# Side-chain requirements of a nanobody against a DUF3775 domain-containing protein

The nanobody covers a surface of helices and connecting loops on its target, a DUF3775 domain-containing protein, where aromatic and small nonpolar residues lie among several acidic ones. All structures here are computed, and every effect comes from comparing predicted interfaces, with nothing measured experimentally.

Target sequence: MLDISTYKIAQIILMARELDRAEGELRGFLENLTEEEAVSLVAVMWIGRDTFGPDELEDAKQTAREEASSPTADYLLGTPHLSDHLENGLDALGLSASDDEDDLVRGG

Starting nanobody sequence: QLQLVESGGGLVQAGGSMRLSCAASRNIRGIEMGWHRQAPGKQRELVAKIFRGRAKYADSVKGRFTISRDNTKNTVYLQMNSLKVEDTAVYYCAARMVWGDGLYWGQGTQVTVSS

Predicted complex (target, then binder):
């Protein structure tokens, strides 16, 4: 199960699409995630990257705990196509951030 | 920073078997290892990949090819059985960092299946 809300993932997706302006904001957001939120976020990204299948969410989370070799913020900020991976990962899990993204863009 | 050296390719008759090897220059823990192939005039395609004990295969090779690894030798293998002429290609070893975005390729080894 995911220990991070789709609302938080939507916020991350929007900031990742605006890295020229939002890098510092995204870094701070990522650095303030709990350990289990960060693990879930990396797992969603890996599912969207097709490193793990959607039925392998718990394996992906455990792998994120075991294989972490740098801070999560550094890793994710250096990941090309981060926003696409996160959206594809949510889609593969049967979840969506689209309504949350629309609400954030419109202010509400 | 990761070097991959393939070996084991060559000429084989249809229906035959061949084993490819790929030696990595460092520990392959945390690395997804795989084999891709490229036939003349075609795009490079995934054949098989393995991370820890989890292997995945292209439909065209399921049941005929087996990927395995030996962590003590930092080596991954592709056992190819029941070879067909359409398996003729240059086979490339690939390594993808799971906690990273690095993708590394070997120089490739030719596999030619004659009828």
């Amino acid at each position: 199960m995911l220990d991070i809300s789709t609302y938080k993932i939507a916020q991350i997706i929007l900031m990742a699409r605006e890295l020229d302006r939002a890098e510092g904001e995204l870094r701070g957001f990522l650095e303030n995630l709990t350990e289990e939120e960060a693990v879930s976020l990396v797992a969603v990204m890996w599912i969207g990257r097709d490193t793990f299948g959607p039925d392998e969410l718990e394996d992906a989370k455990q792998t994120a705990r075991e294989e972490a070799s740098s801070p999560t913020a550094d890793y994710l900020l250096g990941t090309p196509h981060l926003s696409d991976h996160l959206e594809n990962g949510l889609d593969a899990l049967g979840l969506s951030a689209s309504d949350d993204e629309d609400d954030l863009v419109r202010g509400g | 920073q990761l070097q991959l050296v393939e070996s084991g390719g060559g000429l084989v008759q249809a229906g035959g078997s061949m084993r490819l090897s790929c030696a990595a220059s460092r520990n392959i823990r945390g690395i997804e290892m795989g084999w891709h192939r490229q036939a003349p005039g075609k795009q490079r395609e995934l054949v098989a990949k393995i991370f820890r004990g989890r292997a995945k295969y292209a439909d065209s090779v399921k049941g005929r090819f087996t990927i395995s690894r030996d962590n003590t030798k930092n080596t991954v293998y592709l056992q190819m059985n029941s070879l067909k002429v359409e398996d003729t290609a240059v086979y490339y070893c690939a390594a993808r960092m799971v906690w990273g975005d690095g993708l590394y390729w070997g120089q490739g080894t030719q596999v030619t299946v004659s009828s």

Residues are numbered sequentially along each chain, without an antibody numbering scheme. Every mutation is made in the binder, in or around its binding loops CDR1, CDR2 and CDR3. Each round modifies the current lead, the best design so far, and is judged against it.

1. According to the predictions, threonine in place of Trp99 appears to compromise binding. In the starting design this CDR3 tryptophan lies against target residues Val42, Trp46, Ala64, Glu67, Ala68, Ser69 and Tyr75 and hydrogen-bonds to Ser70. The variant cannot be placed reliably on the target, plausibly because threonine is too small to fill that pocket. The starting design remains the current lead.

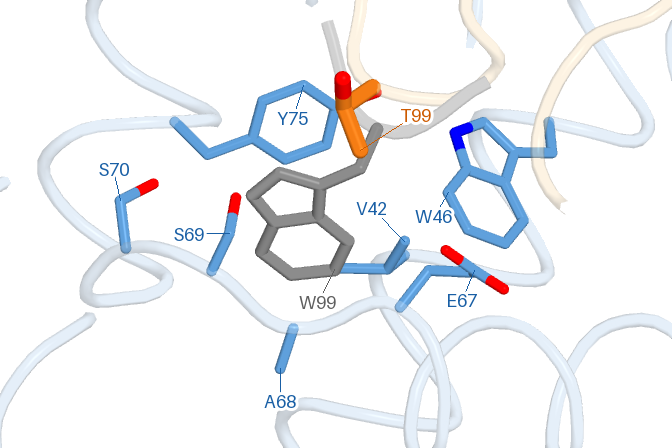
Threonine (orange) in place of Trp99 (gray), with target residues in blue, including Trp46, Ser70 and Tyr75. These views use one predicted model apiece and draw its polar contacts as dashes; some don't hold up in repeat predictions, and the text doesn't count them.

2. The short version for tyrosine in place of Arg54 is that binding is likely much better. The CDR2 arginine touches target Phe52 and forms a salt bridge with Glu56, whereas tyrosine lies along the target loop from Asp50 to Gly53 and still reaches Glu56. A flat ring seems to suit this stretch better than a flexible, charged chain. Binder Glu32 also gains a hydrogen bond to target Thr51, and binder Lys49 gains one to the backbone of target Arg49. The costs include salt bridges from binder Arg52 and Lys56 to target Glu67 and Glu56, respectively. This variant becomes the current lead.

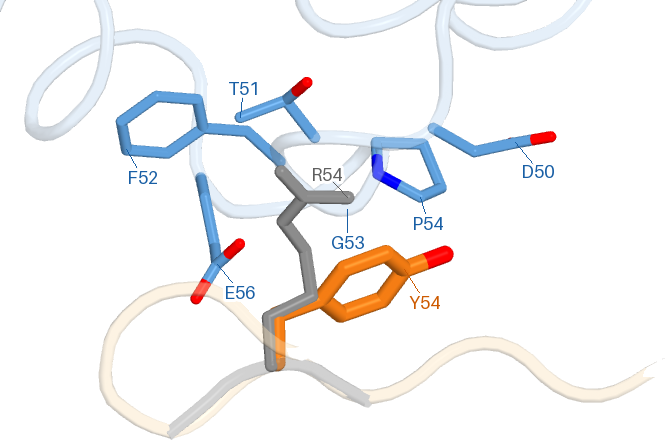
Tyrosine in place of Arg54 beside target Asp50 to Pro54 and Glu56, with the old binder laid onto the new pose.

3. The binder is altered by leucine in place of Phe51, and its predicted grip is greatly loosened. The CDR2 phenylalanine rests against target Thr51, Phe52 and Thr63, bridging a loop and a helix. With leucine, no dependable binding arrangement emerges, which suggests that the size and shape of the ring matter beyond its hydrophobicity. Phe51 is kept.

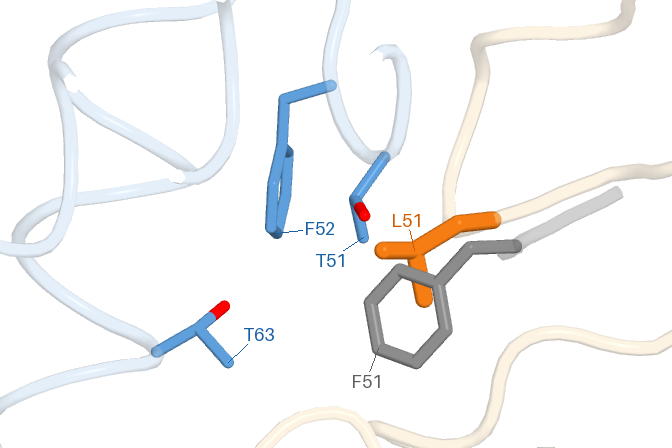
Leucine in place of Phe51, with target Thr51, Phe52 and Thr63.

4. In summary, tyrosine in place of Ile31 is a predicted setback. Neither residue at this CDR1 position makes a lasting contact with the target, yet binder Val98 loses touch with target Glu67, and binder Trp99 with target Ser69. The larger ring may disturb CDR3 indirectly, although the contacts do not show how. Ile31 stays.

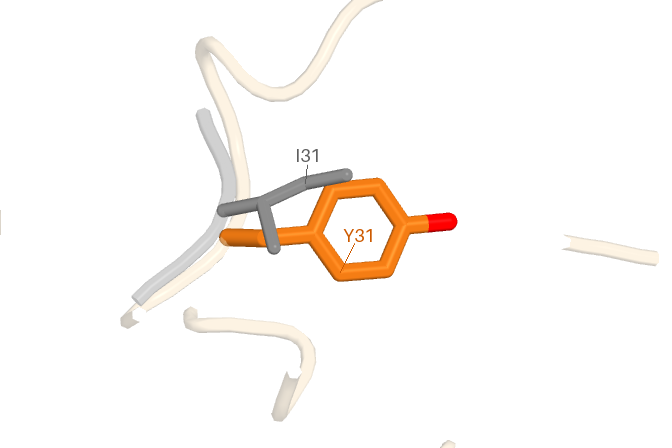
Tyrosine in place of Ile31, with no target residue near enough to be drawn.

5. As modelled, aspartate in place of Arg52 together with leucine in place of Val98 appears to compromise binding severely. In CDR2, Arg52 hydrogen-bonds to target Thr63 and pairs with Glu66. In CDR3, Val98 sits against target Trp46 and Glu67 and makes backbone hydrogen bonds to Arg49 and Tyr75. The position of the double mutant is uncertain, and it is discarded. Charge repulsion from the aspartate or crowding by the leucine could be responsible, but the two cannot be separated here.

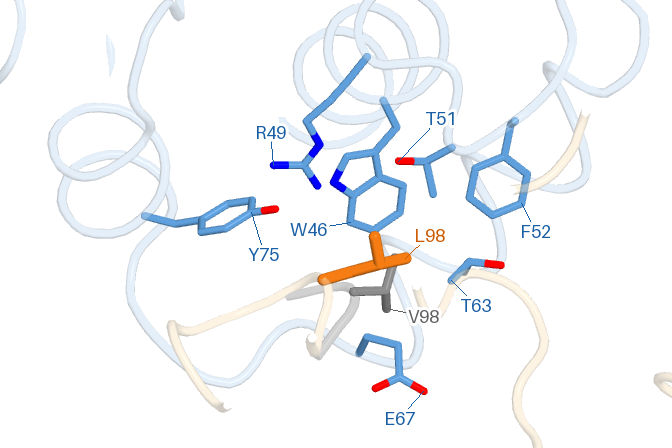
Leucine in place of Val98, with target residues including Trp46, Arg49, Glu67 and Tyr75.

6. In short, methionine in place of Lys49 likely means much worse binding. This CDR2 lysine donates a hydrogen bond to the backbone of target Arg49 and lies against Asp50. Methionine has a similar length but no charged amino group, which may be why the variant finds no well-defined placement. Lys49 is retained.

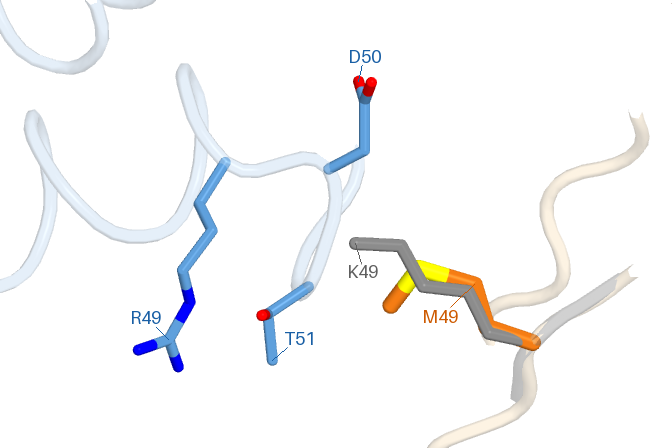
Methionine in place of Lys49 near target Arg49, Asp50 and Thr51, with the variant laid onto the earlier design's pose.

7. The binder receives lysine in place of Tyr54, and its modelled hold on the target becomes far looser. Lysine forms salt bridges with target Glu56 and Asp59 but gives up the ring's contacts from Asp50 to Gly53. The hydrogen bonds from binder Glu32 and Lys49 to target Thr51 and Arg49 also disappear. As with the original arginine, charge pairing seems a poor substitute for covering the loop, and tyrosine stays.

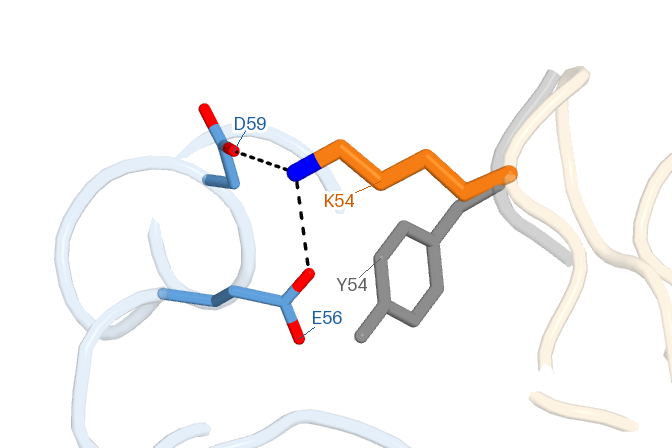
Lysine in place of Tyr54 with target Glu56 and Asp59, the old binder being laid onto the new pose.

8. Overall, arginine in place of Lys49 is a large computed setback. The new arginine forms a salt bridge with target Asp50 and hydrogen-bonds to its backbone, but the bond to the backbone of target Arg49 is gone. Binder Glu32 and Tyr54 both lose contact with target Thr51. The charge is conserved, so the bulkier end group probably upsets the local fit. The current lead is unchanged.

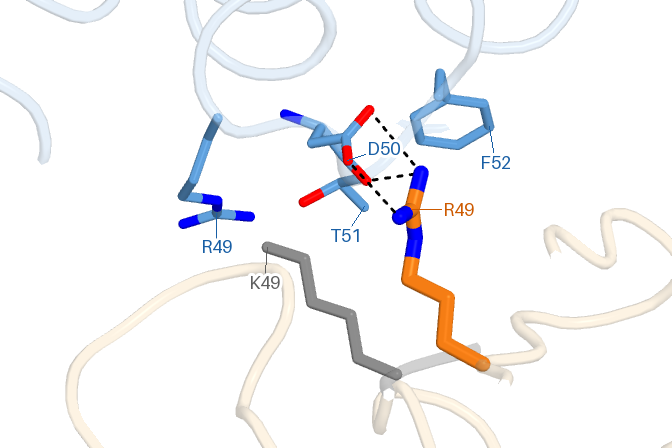
Arginine in place of binder Lys49, with target Arg49, Asp50, Thr51 and Phe52.

9. By the calculations, glutamate in place of Arg52 appears to weaken binding greatly. The hydrogen bond to target Thr63 and the salt bridge to Glu66 are lost, and glutamate makes no persistent contact of its own. An acid is probably unwelcome near target Glu66, a reading that also fits the aspartate of round 5. The mutation is dropped.

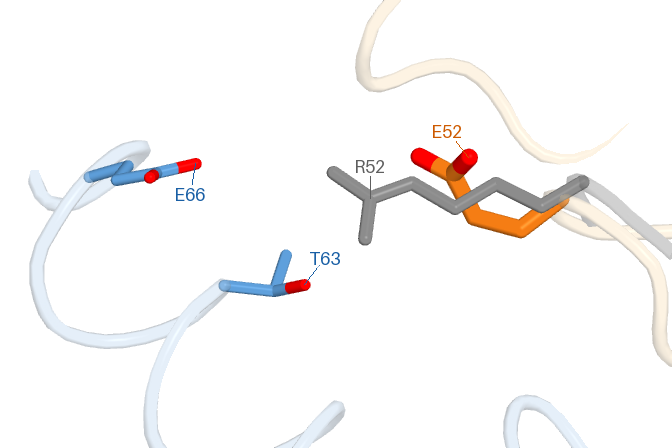
Glutamate in place of Arg52, with target Thr63 and Glu66.

10. The short version for threonine in place of Lys56 is that binding is likely far worse. In the current lead, this CDR2 lysine lies against target Asp50 and forms a salt bridge with it. The variant has no trustworthy modelled position, but a short, neutral threonine could not supply that charge pair. Lys56 is kept.

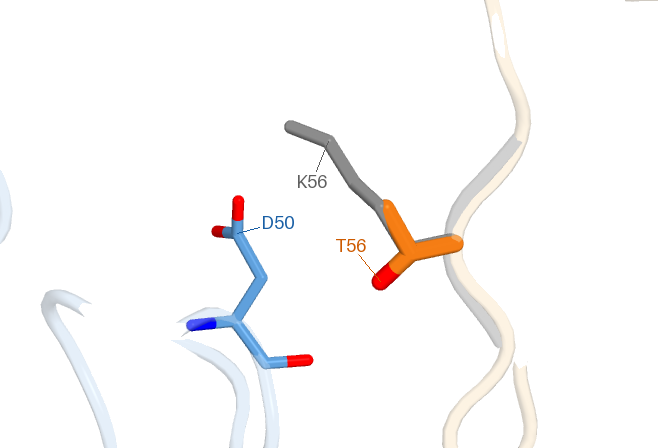
Threonine in place of Lys56 near target Asp50, with the variant laid onto the earlier design's pose.

11. The binder is changed by threonine in place of Tyr54, which sharply loosens its expected grip. Tyrosine spans target Asp50 to Gly53 and Glu56, whereas the threonine variant does not settle convincingly on the target. Threonine keeps a hydroxyl group but presumably lacks the necessary reach and surface, and it is not carried forward.

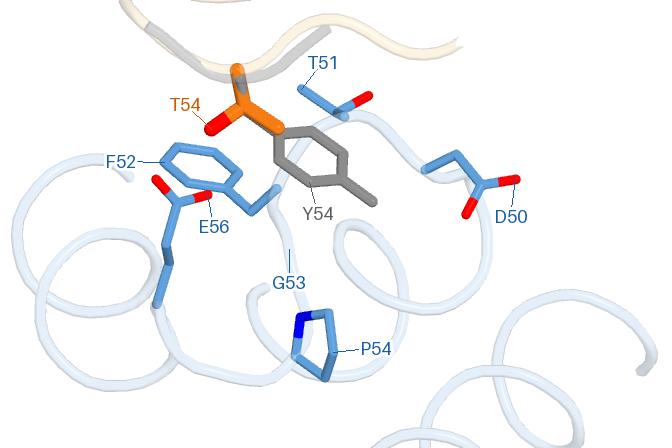
Threonine in place of Tyr54 beside target Asp50 to Pro54 and Glu56, with the variant laid onto the earlier design's pose.

12. Taken together, valine in place of Phe51 and tyrosine in place of Trp99 are a major predicted setback. Both shrink an aromatic side chain, one facing target Thr51, Phe52 and Thr63, the other in the pocket lined by target Trp46 and Tyr75. The resulting complex is too uncertain to interpret. Both positions have been sensitive on their own, so neither mutation can be singled out, and neither is kept.

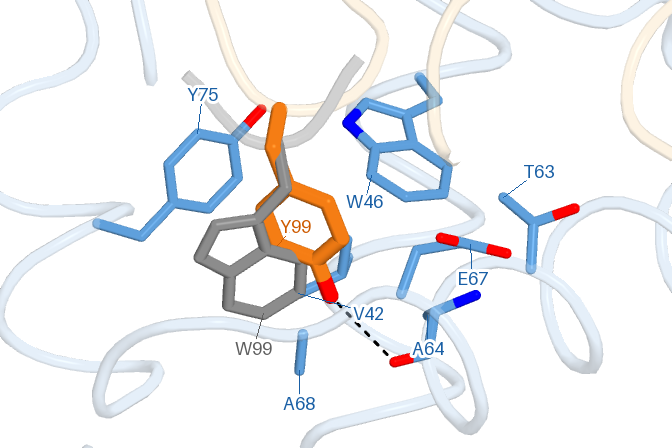
Tyrosine in place of Trp99, with target residues including Val42, Trp46, Glu67 and Tyr75.

13. According to the predictions, histidine in place of Arg29 with phenylalanine in place of Val98 appears to impair binding badly. Arg29 in CDR1 only grazes target Glu67, while Val98 is held close to target Trp46 and Glu67 and makes backbone hydrogen bonds. No reliable arrangement is found for the variant, which is set aside. A larger residue at position 98 may crowd the interface, but here, as in round 5, a second mutation clouds that inference.

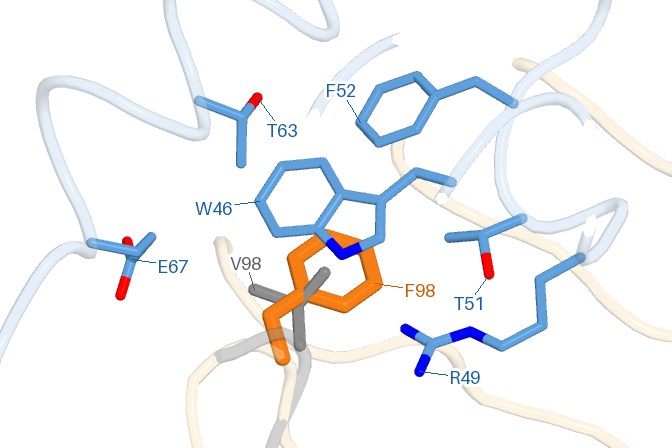
Phenylalanine in place of Val98, with target residues including Trp46, Arg49, Phe52 and Glu67.

14. Put briefly, threonine in place of Trp99, now in the design carrying Tyr54, likely gives much worse binding. Threonine still touches target Trp46 and Glu67 but loses Val42, Ala64, Ala68, Ser69, Thr72 and Tyr75, along with the hydrogen bond to Ser70. This supports the idea that the pocket needs a large occupant, and tryptophan stays.

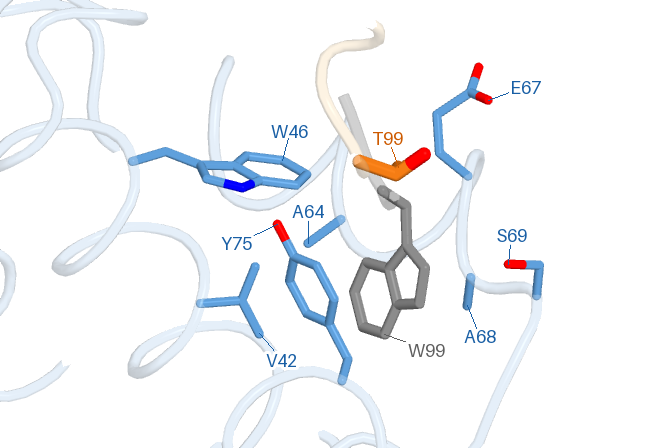
Threonine in place of Trp99, with target residues including Val42, Trp46, Glu67 and Tyr75.

15. The binder is altered by serine in place of Tyr54, and its predicted hold is much weakened. Serine offers little to replace the ring along target Asp50 to Gly53, and where the variant would sit is unclear. As with threonine, a hydroxyl alone seems insufficient. The current lead stands.

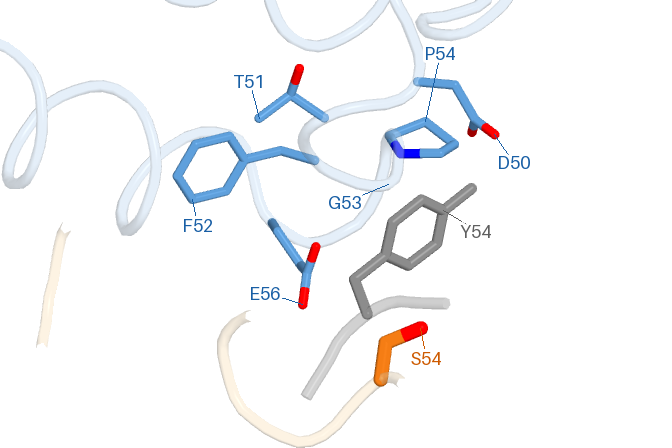
Serine in place of Tyr54, with target Asp50 to Pro54 and Glu56.

16. In summary, tyrosine in place of Gly30 together with glutamine in place of Arg52 is a predicted improvement. Whereas the CDR1 glycine hardly reaches target Glu67, tyrosine lies against Thr63 and Glu67 and hydrogen-bonds to Glu66. It thus takes over the former partners of binder Arg52, while Gln52 makes no stable contact. Target Thr63 now meets binder Val98 instead of Phe51, and binder Tyr54 loses target Glu56. The contacts point to the tyrosine, but neither mutation is tested alone. Both enter the current lead.

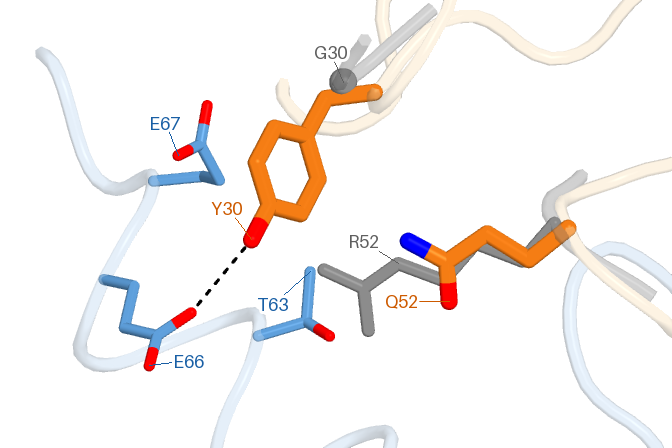
Tyrosine in place of Gly30 and glutamine in place of Arg52, with target Thr63, Glu66 and Glu67.

17. As modelled, asparagine in place of Asp101 appears to boost binding. The CDR3 aspartate touches only target Pro80. Asparagine keeps that contact, rests against target Thr79, and hydrogen-bonds to both Thr79 and the backbone of Gly78. The likely reason is that an amide can donate hydrogen bonds, which a carboxylate of nearly the same shape cannot. This variant becomes the current lead.

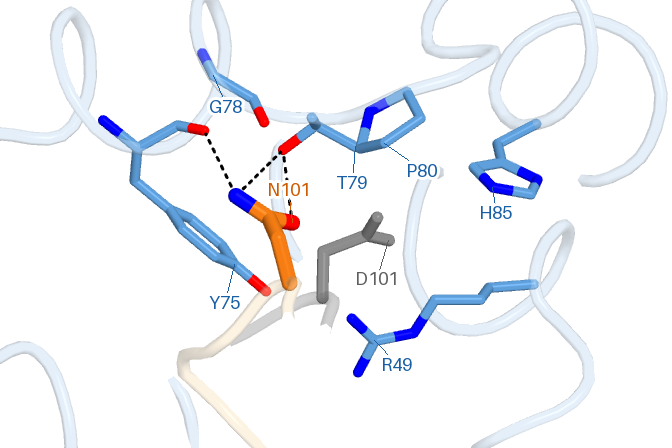
Asparagine in place of Asp101, with target residues including Gly78, Thr79 and Pro80.

18. The short version for threonine in place of Trp99 in this updated design is that binding is likely worse. Of the tryptophan's partners, only target Trp46 and Glu67 remain, and binder Val98 also loses its contact with Glu67. The interactions added elsewhere apparently do not make up for an underfilled pocket, and Trp99 is retained.

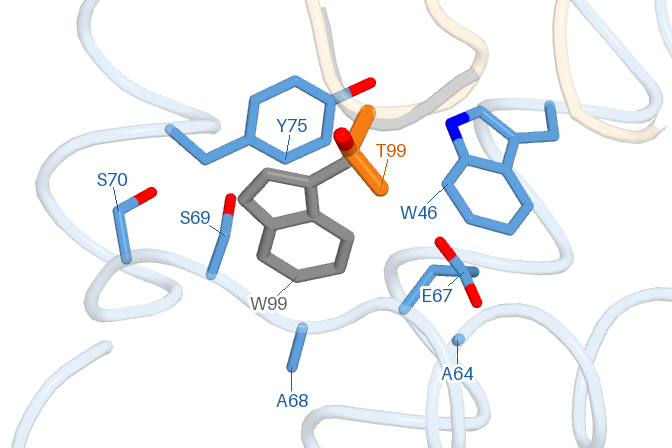
Threonine in place of Trp99, with target residues including Trp46, Glu67, Ser70 and Tyr75.

19. The binder receives valine in place of Trp99, and its computed grip is greatly loosened. Valine is nonpolar, but it is unlikely to span the pocket between target Val42, Trp46 and Tyr75, and its side chain cannot hydrogen-bond to Ser70. The variant lacks a credible placement, suggesting that hydrophobicity alone is not enough. The mutation is dropped.

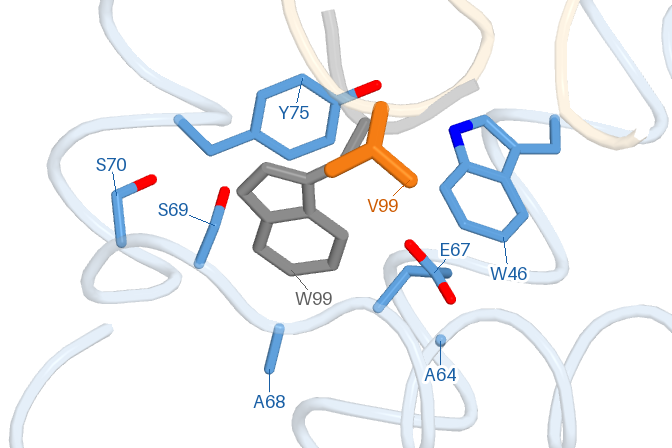
Valine in place of Trp99, with target residues including Trp46, Ala64, Ser70 and Tyr75.

The best design overall is that of round 17, which differs from the start by Tyr30, Gln52, Tyr54 and Asn101. It is predicted to bind far better than the starting nanobody, and its interface is modelled with confidence.

Final nanobody sequence: QLQLVESGGGLVQAGGSMRLSCAASRNIRYIEMGWHRQAPGKQRELVAKIFQGYAKYADSVKGRFTISRDNTKNTVYLQMNSLKVEDTAVYYCAARMVWGNGLYWGQGTQVTVSS

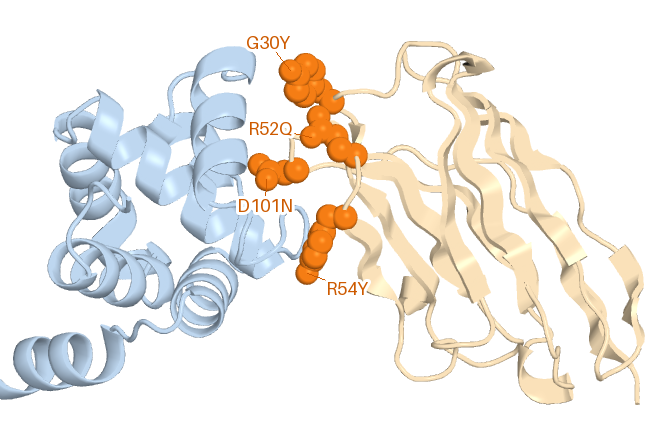
The whole final complex, with the target in pale blue, the binder in pale orange and the side chains that differ from the start as orange spheres.

In CDR3, the predictions favor tryptophan at binder position 99, filling the pocket around target Trp46 and Tyr75. On either side, binder Val98 and Gly100 make backbone hydrogen bonds to target Arg49 and Tyr75, and a neutral amide at 101 engages target Gly78 and Thr79. Against the target loop from Asp50 to Gly53, the predictions favor aromatic rings at binder positions 51 and 54 and lysines at 49 and 56, with binder Glu32 adding a hydrogen bond to target Thr51. The target helix bearing Thr63, Glu66 and Glu67 is best served, among the variants compared, by tyrosine at 30 combined with glutamine at 52.

The same predictions argue against smaller residues at binder positions 51 and 99, short polar or positively charged ones at 54, an acid at 52, methionine or arginine at 49, threonine at 56 and tyrosine at 31. Larger side chains at 98 are also suspect, though seen only alongside other mutations. Despite the acidity of this surface, an added salt bridge is not favored when it costs close packing and established hydrogen bonds.